The target was an NAD(P)H-dependent flavin oxidoreductase from Liquorilactobacillus.

Target sequence: MLLEPNIQELVKIVCQEKIAIVTTGAGNPAKYLSQLNLAGIKVFPVIPNVKIAQKMLQLPINGLIAEGIEAGGHVGTETTFTLVPQVTAISDLPILAAGGIYDYPDFQAVKILGAAGVQAGTAFLAAEECQIAFEYQNLLCQSSNPGTMLAKTSSGYWARVLKHPGQSSTNASLKAAVQDGDLKNGAFMAGQVADRITHIEPAEKIIQRILNK

Starting minibinder sequence: DDDDDLSITAFDPDRPRALSASSDDDDVALPTALIFDDGEDLFVVLNPLDGRSVVATLTDGEITVRRS

Co-folded model of the target and the binder:
């Protein structure tokens, strides 16, 4: 069963359990970094632009995730294609690319841009092992170009979501989409590669497609 | 302020589990995979909300997948 810890409780757990790597989203991880570093945990903040990357690089982190506007969920304004080279130009730390990753050609493309690897989210929404509401996976598999849009969520921020009939114009909730499949009130976050997904498959097949194995 | 938006997702390559937390009660974790291009490191976290995950590792060109 998933424990529902707050941030402080989670940091304690990961340090006790000798977790290898954590990613952090949106906010500033600074007050937890000494604990994480002392425990030997690698920290990779997600950043949406160079300005935020420069701020994160002043902290004792171990890498960055450069997340383009193609990604699902809360995104900035920069594309993966333009963001990745600019972030790699200002740091020797490993940079992972996020947004736009579906298959091996995508993986190769971001490596050419200087990325050390990828963070893939949307492709794994279609995993058999993914325990999100059926309505979510159904919308995902039915999406076609242009199948996503930017929408304001209950967080007050803009996020990339699947288009669907009956969606709320404001205050849509990710939790409602994931847990309840609530077509009216859910924010069905997914990246633009959702349009390439047509069926549910084992996570292993998705991994093999990205790695060409 | 900074903590109002912070989320953390943890990746454990040795044990099939998912751990995440967010300062936003309406925010939930979605499946995430980290795939490094050093030929050896792969981390996949699926459905971290319920403590179940798929952990995959790449060793000598072979992918090993474990389920919680």
């Amino acid at each position: 069963m998933l424990l529902e810890p707050n941030i402080q409780e989670l940091v304690k757990i990961v340090c006790q359990e000798k977790i290898a790597i954590v990613t952090t989203g949106a906010g500033n991880p600074a007050k937890y970094l000494s604990q994480l570093n002392l425990a030997g945990i690698k920290v990779f903040p997600v950043i949406p632009n160079v300005k935020i990357a420069q701020k994160m690089l002043q902290l004792p982190i171990n890498g960055l995730i450069a997340e383009g506007i193609e990604a699902g969920g809360h995104v900035g304004t920069e594309t993966t294609f333009t963001l990745v080279p600019q972030v790699t130009a200002i740091s020797d730390l490993p940079i992972l690319a996020a947004g736009g990753i579906y298959d091996y050609p995508d993986f190769q493309a971001v490596k050419i841009l200087g990325a050390a690897g990828v963070q893939a989210g949307t492709a794994f929404l279609a995993a058999e092992e993914c325990q999100i509401a059926f309505e979510y996976q159904n919308l995902l598999c039915q999406s076609s170009n242009p199948g996503t849009m930017l929408a304001k969520t209950s967080s007050g921020y803009w996020a990339r979501v699947l288009k669907h009939p009956g969606q709320s114009s404001t205050n849509a909730s990710l939790k409602a989409a994931v847990q309840d499949g609530d077509l009216k009130n859910g924010a069905f976050m997914a990246g633009q590669v959702a349009d390439r997904i047509t069926h549910i498959e084992p996570a292993e097949k998705i991994i093999q497609r990205i790695l060409n194995k | 302020d900074d903590d109002d938006d912070l989320s953390i997702t943890a990746f454990d390559p040795d044990r099939p589990r998912a751990l995440s937390a967010s300062s936003d009660d309406d925010d939930v974790a979605l499946p995430t995979a980290l795939i490094f291009d050093d030929g050896e490191d792969l981390f996949v976290v699926l459905n971290p909300l319920d403590g179940r995950s798929v952990v995959a590792t790449l060793t000598d060109g072979e992918i090993t997948v474990r389920r919680s």

All structures and binding outcomes described here were predicted by computation, and none was measured.

## Variant 1: S7->Y + T32->I + I63->T

In the starting design, the initial reference, binder S7 paired its backbone with target G25, T32 lay against target Q119, and I63 contacted target I207, Q208 and K213. Predicted affinity was lower. Y7 and I32 kept their partners, but T63 made no stable contact, so losing a nonpolar side chain beside target I207 may have contributed.

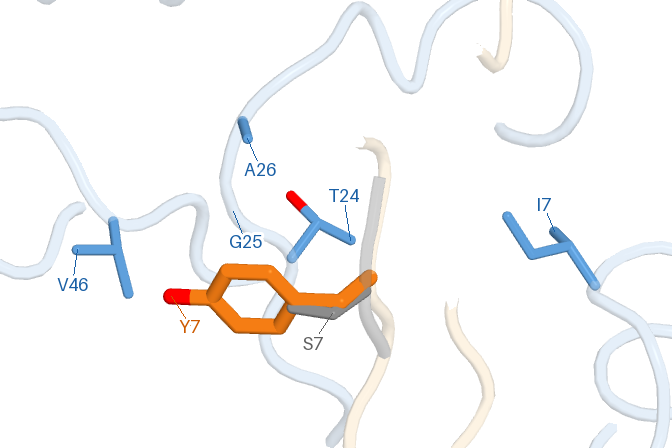
S7->Y near target T24, G25 and A26, with the old side chain gray, the new one orange and target residues blue. In every panel, a dashed line is a polar contact in that particular model; the text follows the consensus of the predictions, so the two can differ.

## Variant 2: L6->H + D26->T + P48->E

Binder L6 rested on target I7, P29 and Y32, D26 hydrogen-bonded to target S154 and S173, and P48 had no regular partner. The modelled interface deteriorated sharply. H6 gave up P29 and Y32 for target N28, T26 disengaged, and E48 met target E129. Poorer hydrophobic packing, lost hydrogen bonds and charge repulsion were all plausible causes.

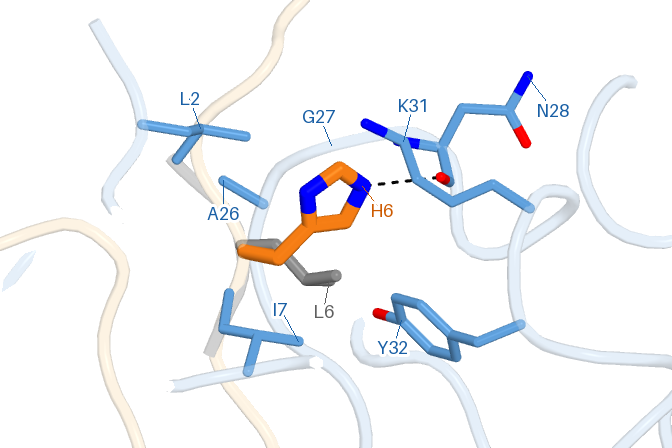
L6->H near target I7, N28 and Y32.

## Variant 3: A10->V + V44->A + L46->E

Binder A10 grazed target V14, I19, I21 and V22, while strand residues V44 and L46 had no persistent target contact. The result was a large predicted loss. No reliable bound arrangement emerged, so contacts could not explain it, although crowding at position 10 or a destabilized binder sheet was conceivable.

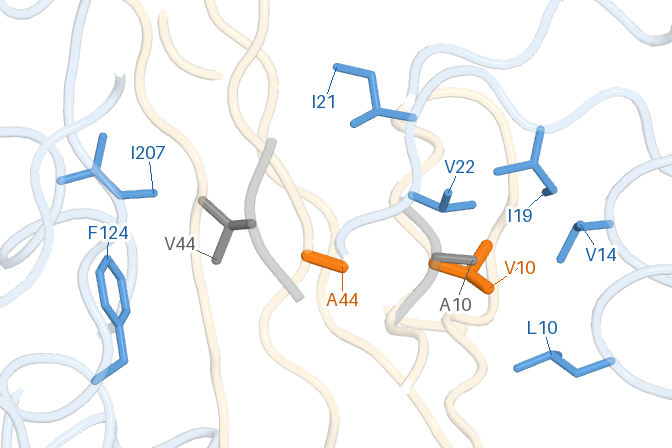
A10->V + V44->A with target V14, I19, I21, V22, F124 and I207.

## Variant 4: S23->T + I63->L

Binder S23 brushed target I7, and I63 sat against target I207, Q208 and K213. The pair was predicted to strengthen binding and became the reference. T23 remained peripheral, and L63 retained I207 and Q208. Leucine may have fitted this helix surface better, but the contacts showed no clear cause and neither substitution was tested alone.

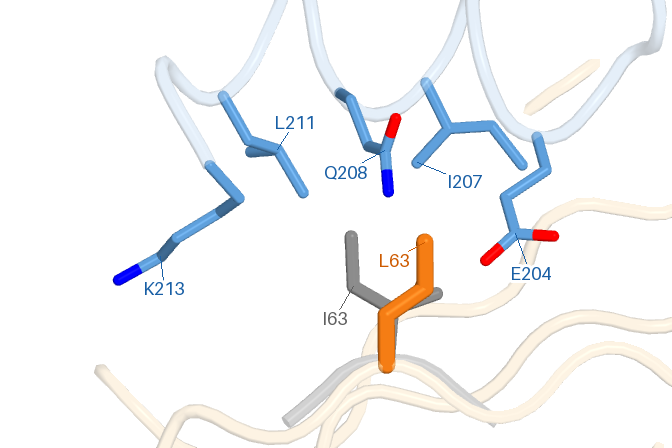
I63->L near target I207, Q208 and L211.

## Variant 5: I35->V

Binder I35 contacted target F107, V118 and I210 and paired its backbone with V118. Predicted affinity was essentially unchanged, and the reference stood. V35 lost I210 but preserved the rest, suggesting that a slightly smaller branched hydrophobe sufficed.

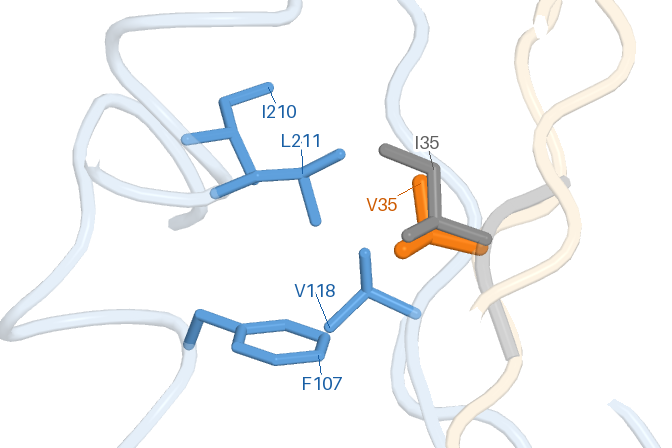
I35->V among target F107, V118 and I210.

## Variant 6: S20->D

Binder S20, in the second strand, lay at the fringe of target P5 and L10. This substitution was predicted to weaken binding greatly. D20 only skimmed L10, and neighboring binder A21 lost target N6 and I7. A carboxylate near this largely nonpolar surface may have disturbed the strand's seating.

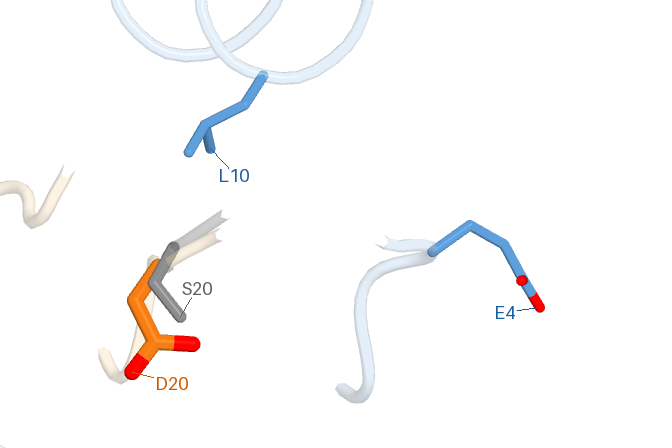
S20->D near target E4 and L10.

## Variant 7: L34->A

Binder L34, in the third strand, packed against target T23 and Q119. The modelled interface deteriorated. A34 made only glancing contact with target L96, V118 and Q119, probably because a methyl group could not fill the space leucine had occupied.

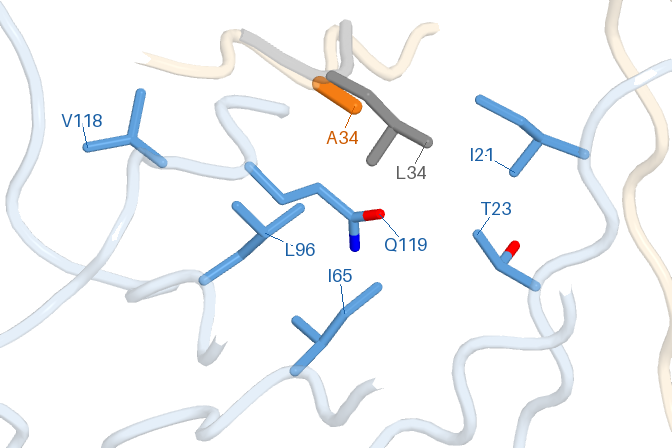
L34->A facing target T23, L96, V118 and Q119.

## Variant 8: D5->W + R17->V

Binder D5 lightly touched target A26, G27 and N28, and R17 formed a salt bridge with target E17. There was no appreciable predicted change, and neither substitution was retained. W5 spread across target A26, H74, S155 and Y157 and bonded to the G27 backbone, while V17 met target I19. Lost packing between binder L6 and target I7 may have offset these additions.

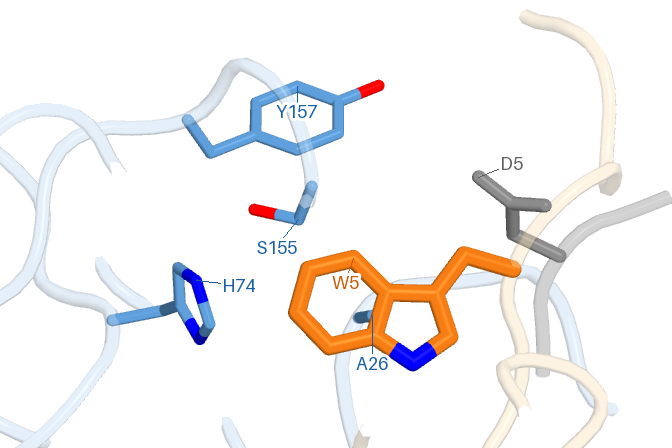
D5->W beside target A26, H74, S155 and Y157.

## Variant 9: D14->R + R17->V + L42->I

Binder D14 had no lasting target contact, R17 was ion-paired with target E17, and L42 just reached target L211. Predicted affinity was higher, and all three substitutions entered the reference. R14 hydrogen-bonded to the backbone of target K18, V17 rested on target I19, and I42 had no stable partner. The loop's new contacts may have outweighed its salt bridge, although no substitution could be credited individually.

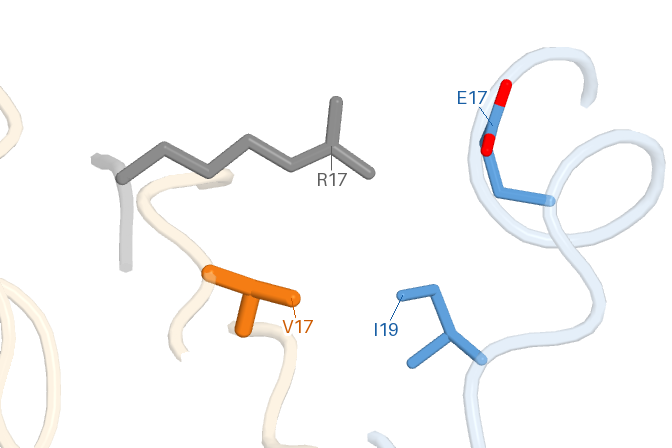
R17->V beside target E17 and I19.

## Variant 10: P31->E

Binder P31 nestled against target F124, L125 and C130. A large predicted loss followed. E31 touched the same residues, which suggested a chemical mismatch: a charge now occupied a hydrophobic site, and proline's restraint on the loop was gone.

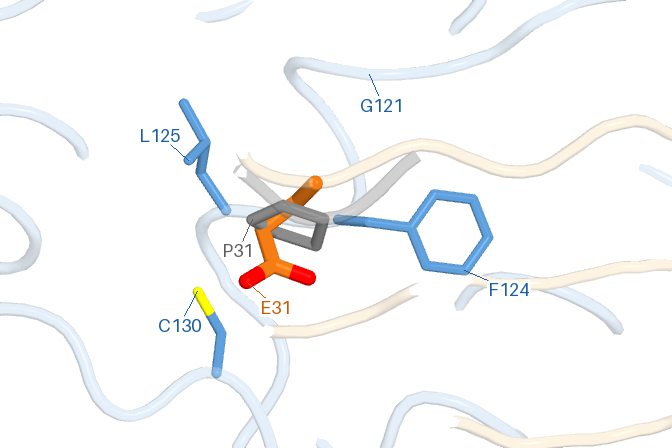
P31->E against target F124, L125 and C130.

## Variant 11: P48->L

Binder P48, in the fourth strand, did not consistently reach the target. The modelled interface improved, and this variant became the reference. L48 packed on target E129, and binder R52 gained a hydrogen bond to that residue's backbone. Leucine probably helped by adding uncharged contact surface and restoring a backbone amide to the strand.

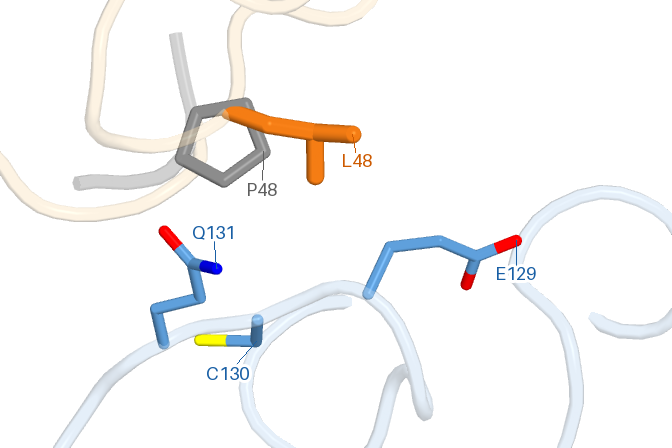
P48->L near target E129, C130 and Q131.

## Variant 12: A18->D + S20->D + D24->A

Binder A18 had no regular partner, S20 bordered target P5 and L10, and D24 grazed target S155. Predicted affinity was much lower. None of the new residues engaged the target, and binder I8 and A21 lost target I7 and N6, respectively. D20, already unfavorable alone, was the likeliest cause.

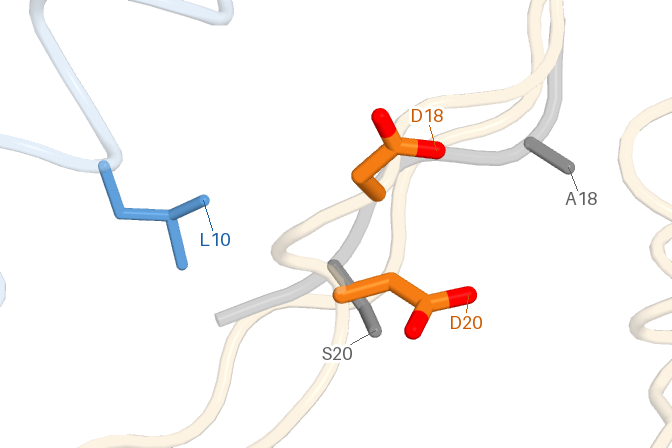
S20->D + A18->D near target L10.

## Variant 13: S20->D

Binder S20, still in marginal contact with target P5 and L10, was substituted alone in the updated reference. The modelled interface again deteriorated markedly. D20 skimmed L10, while binder V17 lost target I19 and D26 lost hydrogen bonds to target S173 and K175. These losses differed from those in variant 6, leaving the mechanism uncertain.

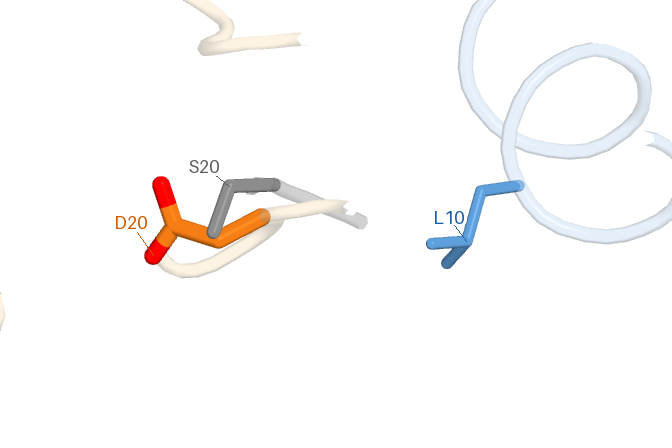
S20->D beside target L10.

## Variant 14: D12->M + S20->D + D24->A

Binder D12 lay on target I19, S20 approached target P5 and L10, and D24 brushed target S155. The combination was predicted to weaken binding severely. M12 reached target E17 as well as I19, A24 grazed target N6, and D20 had no stable contact. Any benefit from methionine was probably masked by D20.

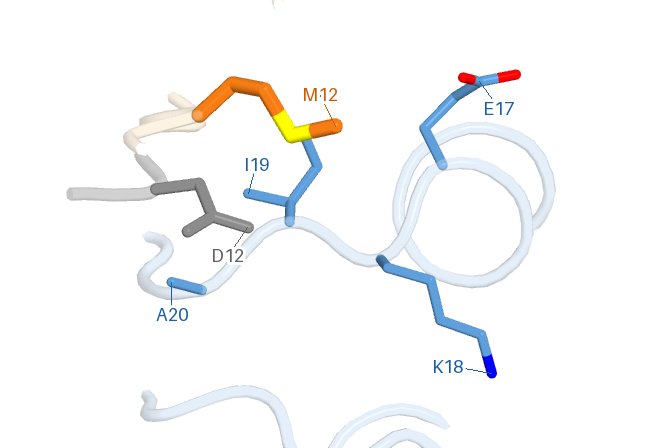
D12->M near target E17, K18 and I19.

## Variant 15: D2->P

Binder D2, near the N terminus, made no sustained target contact. Predicted affinity stayed about level, and the reference was kept. P2 was equally detached, consistent with a position outside the interface.

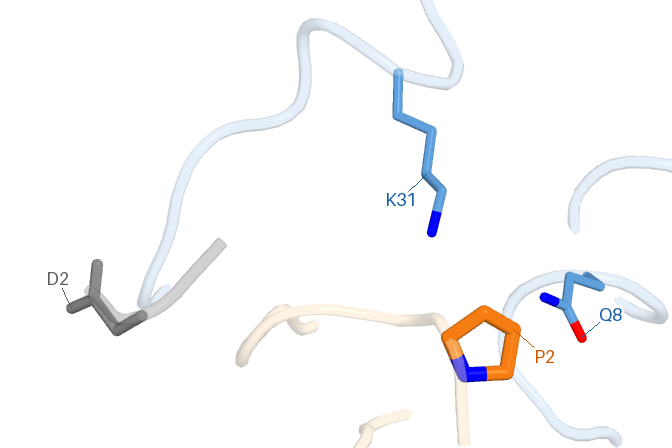
D2->P near target Q8 and K31, with the old binder superposed on the new pose.

## Resulting design and target preferences

Variant 11 was the best design, with a confidently modelled interface and much higher predicted affinity than the start. It carried D14->R + R17->V + S23->T + L42->I + P48->L + I63->L.

Final sequence: DDDDDLSITAFDPRRPVALSASTDDDDVALPTALIFDDGEDIFVVLNLLDGRSVVATLTDGELTVRRS

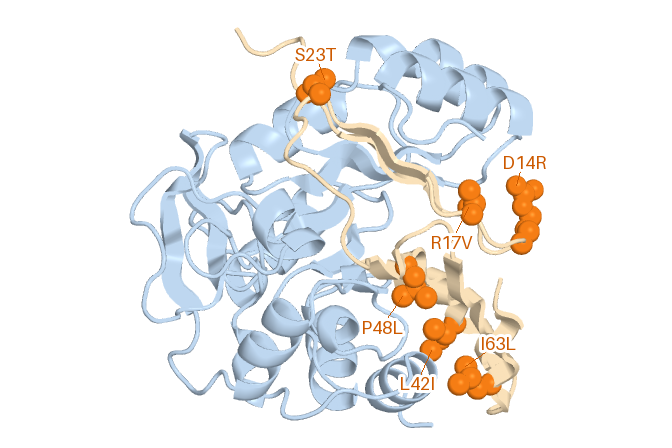
The final complex, with the target pale blue, the binder pale orange and side chains differing from the start as orange spheres.

The predictions favored a binder that paired backbones with the target and covered its hydrophobic surfaces. Binder S7, T9 and F11 paired with target G25, T23 and I21, and binder A33, I35 and D37 with target A120, V118 and A116. Around these strands, the preferred side chains were nonpolar: proline at 31 against target F124, L125 and C130, leucine rather than alanine at 34, and isoleucine or valine at 35. Leucine at 48, against target E129, gave the only predicted gain from a single substitution.

The best model also placed binder L6 on target P29 and Y32, F36 on target I21, F44 and L96, L46 on target F124, and V44 and L63 on target I207. Polar support came from binder D26 at target S173, D37 at target K111 and R14 at the target K18 backbone. These positions were untested or changed only in combination, so their individual requirements remained uncertain.

Above all, the predictions favored keeping acidic side chains away from binder positions 20 and 31: aspartate at 20 accompanied a large predicted loss in every background tried, even though the original serine scarcely met the target.